Mutations in a nanobody designed against ribosomal protein uL23

The target is large ribosomal subunit protein uL23 from Desulforapulum autotrophicum: MREYDIIRRPINTEKTNLQKETDNQITFEVARDANRVDIKNAIEKIFNTRVQAVKTMQVKGKVKQRGRIVGKRRNWKKAIVKLMPGQRIDFFEGV

The starting nanobody, numbered sequentially rather than by an antibody scheme, is: EVQLVESGGGLVQPGGSLTLSCAASGFSVSISLMAWYRQAPGKKRELVAYIRFTGYIKYMDSVKGRFTISRDNAKNSVYLQMNSLRAEDTAVYYCAKDEGYPSDEYDPDDYYWGQGTLVTVSS

Predicted structure:
């Protein structure tokens, strides 16, 4: 699996922003079949940084409705990535 | 409010080129899954290409080598360069943004949609 396909999106909430500020932790959606080593290597390559630890967890997909169809989104994998001290990841926010 | 505005469609001869643009507002393309879809008359809307926030790109097989998806994060815009156009590329082309939930990249119900821009490839 290519490293650029493992890391799907950043997760931005008040909790994840607090973790980034206090614990140098950034949260991503990741490929369901990626393990912690895959995620560490992908983050280090994509963002040119050093990763101290990765925690993963499965998150239940939420119910969705589109017109008359009611379904459940697929379960997904979340990764909380702790960077080495002094490291950071800056996302470009072009507006 | 999420808004997507497509432009650049038109009439072109087979073998010609067009560049489609999608101007986005209400969110940042730099951290989003962005896609182009198309819908030919009487057919279902189908994925053409997508680009993940990491820069990972995927194309449908029939457009590989002819189409290029790109984005400009500073202008908050996504583009589709279409070269070597064929009659079967005639369709309304839609810019799409994921809803912010983890999604299946091939499921059109997981996207916000623009209004579409018509591309006609005809002699």
């Amino acid at each position: 699996m290519r490293e650029y396909d493992i890391i799907r999106r950043p997760i931005n909430t008040e909790k994840t922003n607090l973790q980034k500020e206090t614990d140098n932790q950034i949260t991503f959606e990741v490929a369901r079949d990626a393990n912690r080593v895959d995620i560490k290597n992908a983050i280090e390559k994509i963002f040119n940084t050093r990763v101290q630890a990765v925690k993963t967890m499965q998150v239940k997909g939420k119910v969705k409705q589109r017109g008359r169809i009611v379904g459940k989104r697929r379960n997904w994998k979340k990764a909380i990535v702790k960077l080495m001290p002094g490291q950071r990841i800056d996302f470009f926010e072009g507006v | 409010e999420v808004q997507l505005v497509e432009s650049g469609g038109g009439l072109v001869q087979p073998g010609g080129s067009l560049t489609l643009s999608c101007a986005a507002s209400g969110f940042s393309v730099s951290i989003s899954l962005m896609a182009w879809y198309r819908q030919a008359p009487g057919k279902k809307r189908e994925l053409v290409a997508y680009i993940r926030f990491t820069g990972y790109i995927k194309y449908m097989d029939s457009v590989k080598g002819r189409f290029t998806i790109s984005r400009d994060n500073a202008k908050n815009s996504v583009y589709l360069q279409m070269n070597s156009l064929r009659a079967e590329d005639t369709a309304v082309y839609y810019c799409a943004k994921d809803e912010g939930y983890p999604s299946d990249e091939y499921d059109p119900d997981d996207y916000y949609w623009g209004q579409g821009t018509l591309v006609t490839v005809s002699s």

All structures and binding outcomes here are computed predictions, and none has been measured.

What happens on mutating nanobody phenylalanine 53 to aspartate, when its CDR2 ring lies against the target's Ile7, Arg8, Arg9, Pro10, Phe28, Phe47 and Phe91? Predicted binding is reduced, so Phe53 stays. The mutant cannot be placed reliably, but a small, charged side chain probably suits this largely hydrophobic patch poorly.

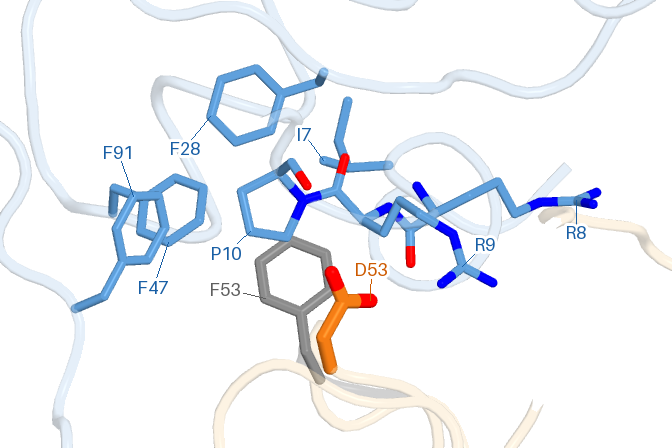
Phenylalanine 53 (gray) to aspartate (orange), overlaid on the earlier pose, with target residues including Pro10, Phe28, Phe47 and Phe91 in blue. Throughout, dashed lines are the polar contacts of just the one model drawn; a bond that most other predictions lack is treated as absent in the text.

In CDR3, Asp110 forms salt bridges with target Lys64 and Arg73. Does changing aspartate 110 to asparagine matter? Predicted binding is essentially unchanged, and the mutation is not kept. The charge may be dispensable, though the mutant's pose is too uncertain to show why.

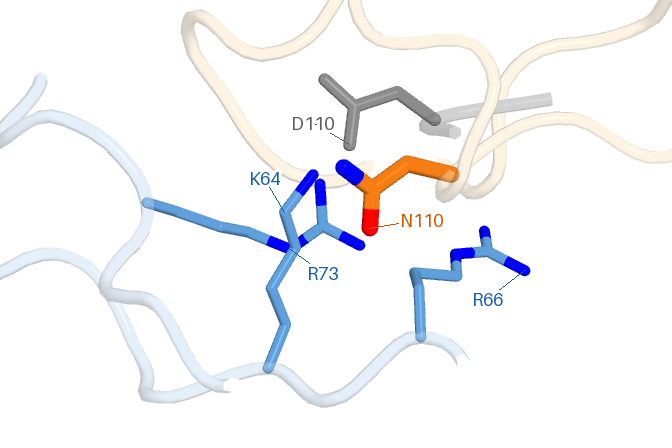
Aspartate 110 to asparagine, overlaid on the earlier pose, near target Lys64, Arg66 and Arg73.

Nanobody Tyr56 rests on target Tyr4 and Asp5, while Glu99 pairs with target Arg66 and Arg73. What about tyrosine 56 to lysine together with glutamate 99 to tryptophan? The pair is computed to be unfavorable and is dropped. With two mutations and no dependable pose, the blame cannot be assigned.

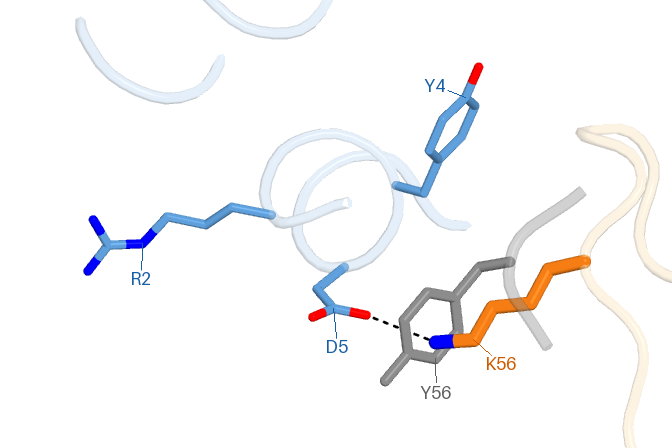
Tyrosine 56 to lysine, beside target Arg2, Tyr4 and Asp5.

How does proline 102 to glycine fare, given that this CDR3 proline touches target Glu29 and Trp76? Predicted binding is improved, making this the best design so far. The Gly102 backbone hydrogen-bonds to Glu29, and nanobody Tyr50 and Ser103 gain hydrogen bonds to target Asp5 and Arg9, although framework Asn73 leaves target Phe92. Glycine has the backbone NH and flexibility that proline lacks, which may let the loop settle better.

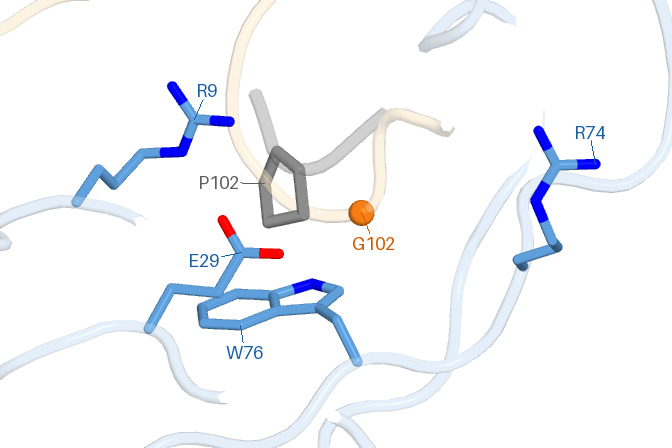
Proline 102 to glycine, with target Arg9, Glu29, Arg74 and Trp76.

With Gly102 in place, what does tyrosine 56 to isoleucine do at the contact with target Tyr4 and Asp5? Predicted binding is about the same, and tyrosine is retained. Ile56 leans on target Ile46 instead, so one packing contact may compensate for another.

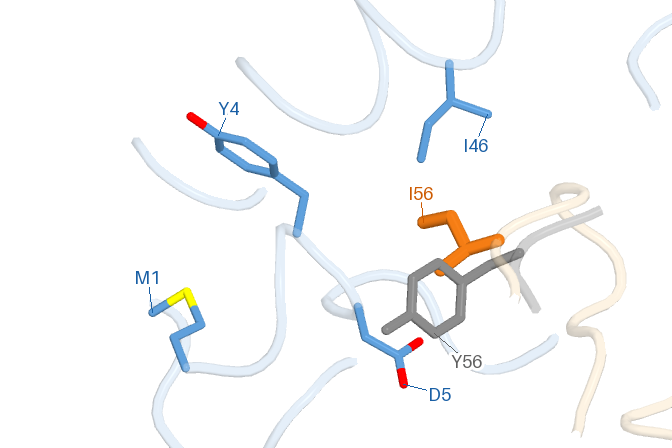
Tyrosine 56 to isoleucine, with target Met1, Tyr4, Asp5 and Ile46.

And tyrosine 56 to arginine, next to the same two target residues? Predicted binding is weaker, so the mutant is set aside. Arg56 touches Tyr4 and forms a salt bridge with Asp5, while nanobody Gly100 loses a backbone hydrogen bond to target Arg9. The ion pair may not repay the cost of stripping water from the charges.

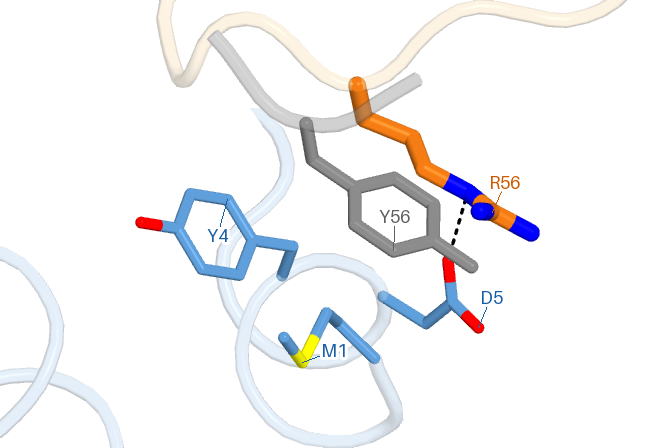
Tyrosine 56 to arginine, near target Met1, Tyr4 and Asp5.

In the best design so far, Tyr101 of CDR3 contacts target Arg9, Ile11, Glu29 and Trp76, and its backbone hydrogen-bonds to target Arg73. What follows from tyrosine 101 to phenylalanine? Predicted binding hardly moves, and the mutation is not adopted. The ring keeps all four neighbors, suggesting that the hydroxyl adds little. The backbone bond to Arg73 passes to nanobody Glu99, which also pairs with target Lys64.

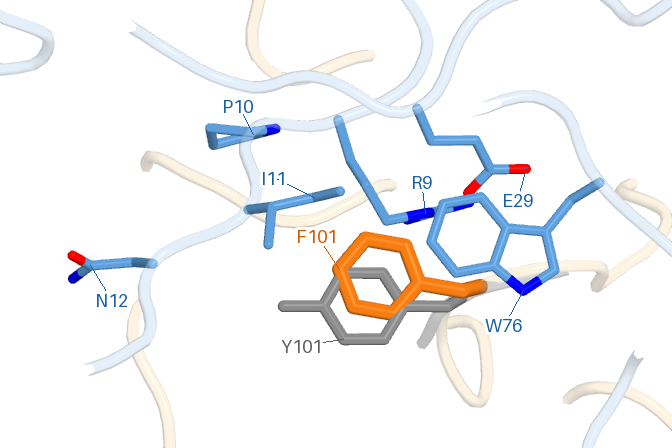
Tyrosine 101 to phenylalanine, among target Arg9, Ile11, Glu29 and Trp76.

Ile31 in CDR1 sits against target Pro10. What is the effect of isoleucine 31 to threonine? Predicted binding is roughly unchanged, and Ile31 remains. Threonine still reaches Pro10, so a smaller branched side chain seems sufficient, although nanobody Ser103 loses its hydrogen bond to target Arg9.

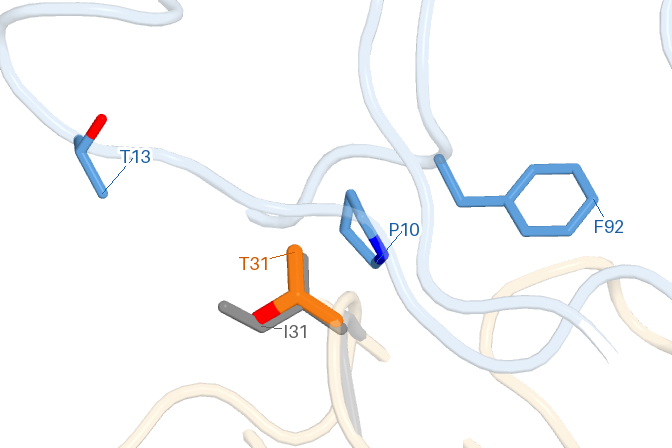
Isoleucine 31 to threonine, with target Pro10, Thr13 and Phe92.

Nanobody Glu99 now only grazes target Arg66, while Tyr101 lies against target Arg9, Ile11, Glu29 and Trp76. How does glutamate 99 to leucine plus tyrosine 101 to proline compare? The combination is computed to be favorable, and both are carried forward. Pro101 retains Arg9, Ile11 and Trp76, Leu99 brushes target Arg73, and nanobody Ile31 reaches target Phe91, though several hydrogen bonds disappear. Proline might stiffen the loop usefully, but neither mutation can be credited alone.

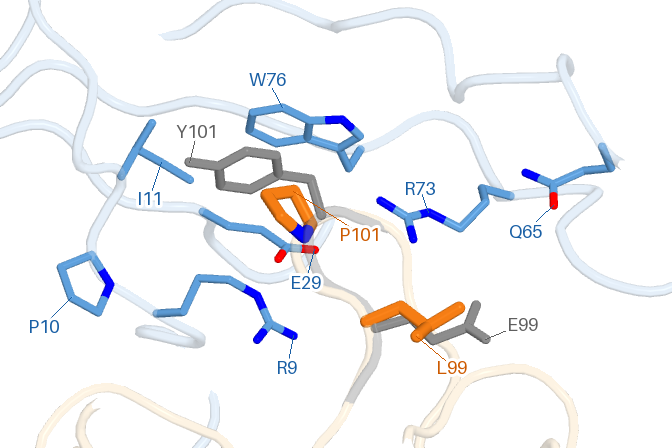
Tyrosine 101 to proline and glutamate 99 to leucine, with target Arg9, Ile11, Arg73 and Trp76.

What if CDR1 takes serine 30 to tyrosine, where the serine scarcely meets target Phe91? Predicted binding is stronger, and this becomes the best design so far. Tyr30 packs against target Phe91 and Phe92 as nanobody Ile31 lets go of them. Nanobody Phe53 and Thr54 also gain contacts with target Phe91 and Ile7, respectively. A large ring probably covers the two phenylalanines better than serine can.

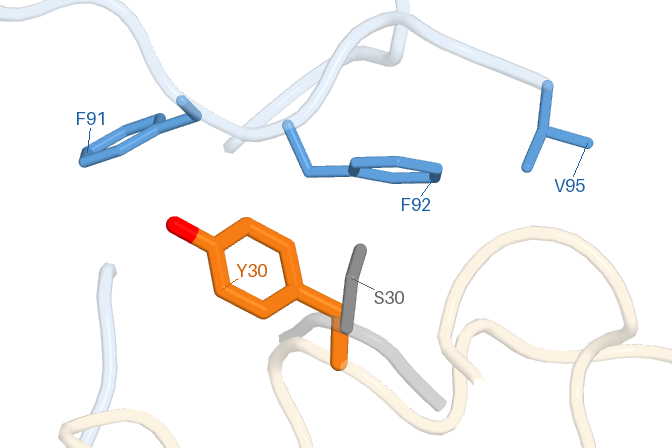
Serine 30 to tyrosine, beside target Phe91, Phe92 and Val95.

Nanobody Leu99 now lies along target Arg73 and makes a backbone hydrogen bond to it. What does returning leucine 99 to glutamate do? It is predicted to impair binding, so leucine stays. Glu99 forms salt bridges with target Lys64 and Arg73, but nanobody Asp107 loses its bridge to Lys64 and Pro101 its backbone bond to Arg73. The new pairings may simply displace existing ones.

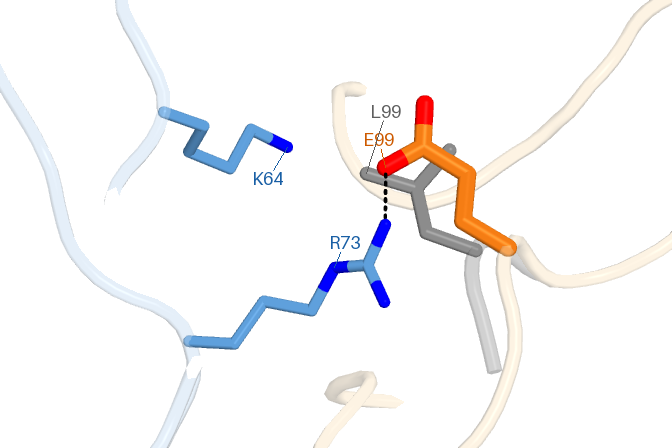
Leucine 99 to glutamate, with target Lys64 and Arg73.

Gly100 in CDR3 makes only glancing contact with target Arg9 and Arg73. How about glycine 100 to arginine? Predicted binding is greatly reduced, and the mutant is discarded. Despite a backbone hydrogen bond to Arg9, Arg100 brings its positive charge against Arg73, and nanobody Leu99 loses its hold there. Charge repulsion and the loss of glycine's compactness are both plausible causes.

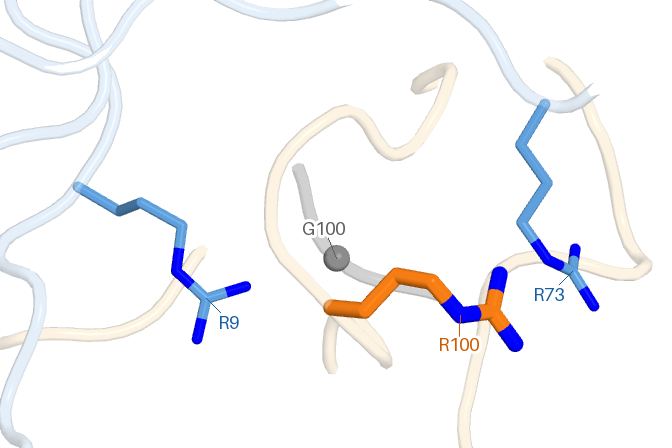
Glycine 100 to arginine, near target Arg9 and Arg73.

In CDR3, Leu99 rests on target Arg73 and Glu105 pairs with target Arg8. What comes of combining leucine 99 to glutamate with glutamate 105 to proline? Predicted binding is improved, and both enter the best design so far. Glu99 forms a salt bridge with Arg73, while Pro105 has no lasting contact with the target. Since Glu99 alone is unfavorable, the gain points to Pro105, at least in this pairing. The contacts do not explain it, though proline may shape the loop.

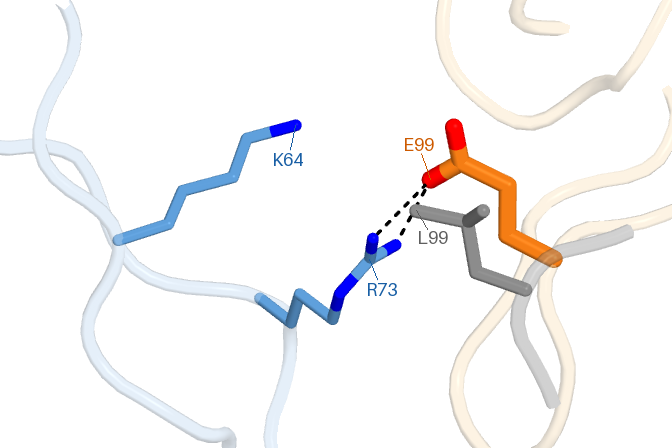
Leucine 99 to glutamate in the double mutant, with target Lys64 and Arg73.

How does tyrosine 56 to lysine fare by itself, replacing the ring on target Tyr4 and Asp5? It is computed to be unfavorable and is not kept. Lys56 touches both and forms a salt bridge with Asp5, but nanobody Arg52 loses its own bridge there. The two positive groups may compete for one partner.

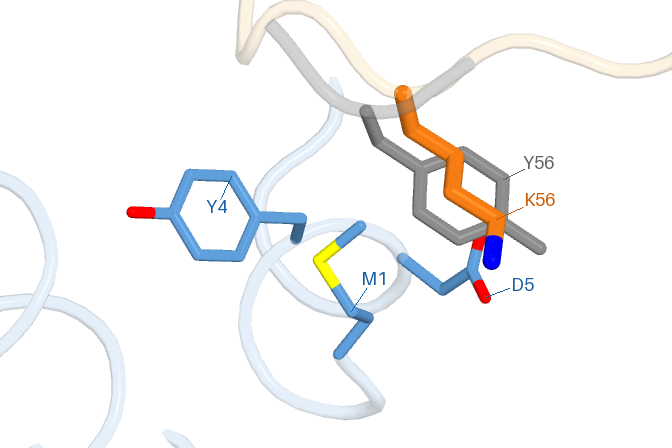
Tyrosine 56 to lysine, with target Met1, Tyr4 and Asp5.

Nanobody Arg52 pairs with target Asp5 and lies against the like-charged target Arg8, while Asp104 in CDR3 skims target Arg74. What about arginine 52 to methionine with aspartate 104 to tyrosine? Predicted binding is much weaker, and neither is retained. Met52 keeps the Arg8 contact without the salt bridge, Tyr104 still hardly reaches Arg74, and nanobody Thr54 loses its hydrogen bond to target Tyr4. A loosened CDR2 is a plausible cause, but Tyr104 may contribute.

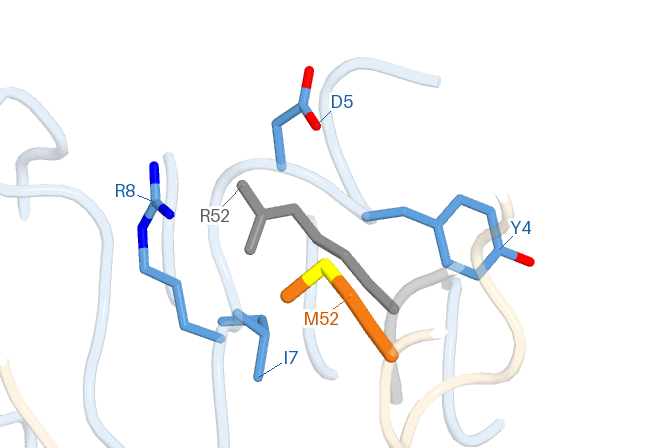
Arginine 52 to methionine, among target Tyr4, Asp5, Ile7 and Arg8.

Nanobody Ser32 and Gly100 both lightly touch target Arg9. What results from serine 32 to arginine plus glycine 100 to aspartate? The pair is predicted to impair binding severely and is dropped. Asp100 forms salt bridges with target Lys62 and Arg73, but nanobody Glu99 loses its bridge, and Arg32 puts positive charge near Arg9. Repulsion there or the loss of glycine could be responsible.

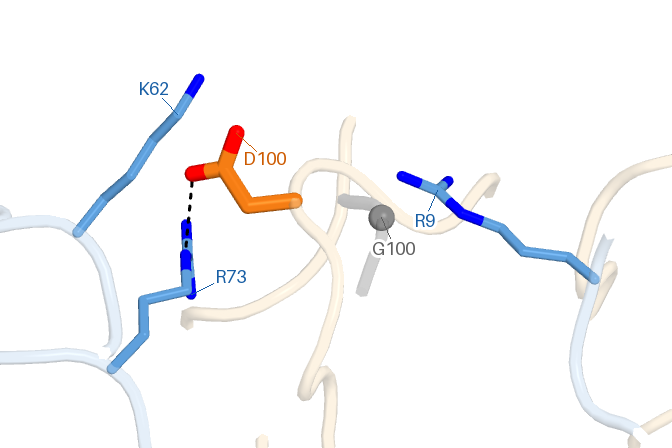
Glycine 100 to aspartate, with target Arg9, Lys62 and Arg73.

On the present background, with Tyr56 still against target Tyr4 and Asp5, what does tyrosine 56 to arginine do? Predicted binding is again reduced, and tyrosine stays. Arg56 keeps both neighbors and adds a salt bridge to Asp5, so contacts alone do not account for the loss. Taken with isoleucine and lysine, it suggests a preference for uncharged, hydrophobic bulk.

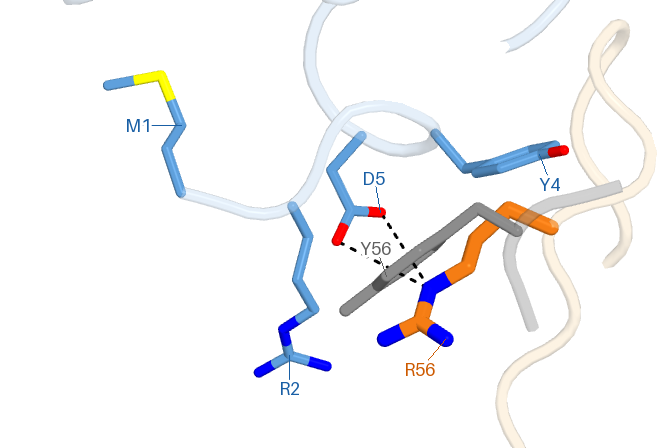
Tyrosine 56 to arginine, beside target Met1, Arg2, Tyr4 and Asp5.

What of tyrosine 56 to asparagine, at target Tyr4 and Asp5, together with glutamate 99 to tyrosine, at the salt bridge to target Arg73? This mutant is computed to be strongly unfavorable and is rejected. Asn56 touches Tyr4 and hydrogen-bonds to Asp5, while Tyr99 rests on Arg73 without pairing charges. Losing the ring, the salt bridge or both may be the cause.

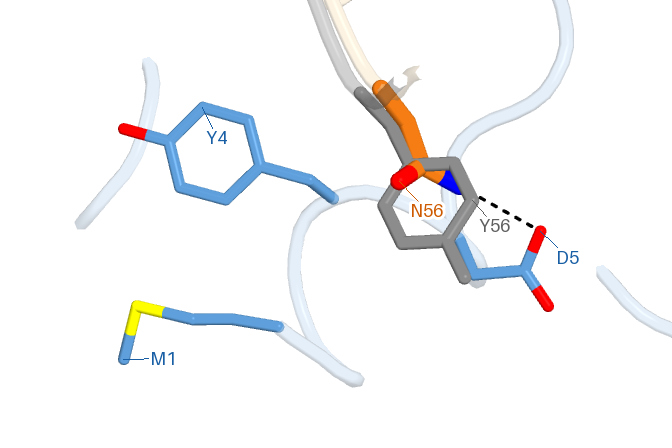
Tyrosine 56 to asparagine, near target Met1, Tyr4 and Asp5.

The best design overall carries serine 30 to tyrosine, tyrosine 101 to proline, proline 102 to glycine and glutamate 105 to proline, and its predicted binding is far stronger than that of the start: EVQLVESGGGLVQPGGSLTLSCAASGFSVYISLMAWYRQAPGKKRELVAYIRFTGYIKYMDSVKGRFTISRDNAKNSVYLQMNSLRAEDTAVYYCAKDEGPGSDPYDPDDYYWGQGTLVTVSS

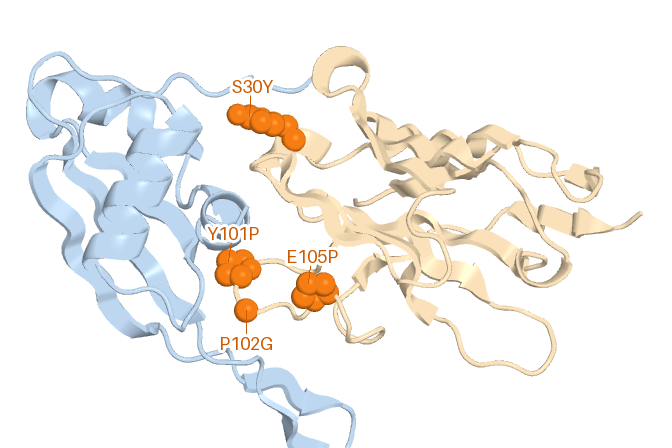
The final complex, with the target pale blue, the nanobody pale orange and side chains that differ from the start as orange spheres.

The predictions favor a binder that covers this target's hydrophobic surface with rings: Phe53 against target Pro10, Phe28, Phe47 and Phe91, and Tyr30 against target Phe91 and Phe92. Near target Tyr4 and Asp5, they favor tyrosine or isoleucine at binder position 56, alongside the retained Arg52 salt bridge and Thr54 hydrogen bond.

In CDR3, backbone shape appears to matter. The favored loop has Gly100, Pro101 against target Arg9 and Trp76, Gly102 bonded to target Glu29, and Pro105, with Asp98 and Glu99 meeting target Arg9 and Arg73. The predictions argue against aspartate at binder position 53, positive charge at 56 and arginine at 100, and against assuming that an added salt bridge will help.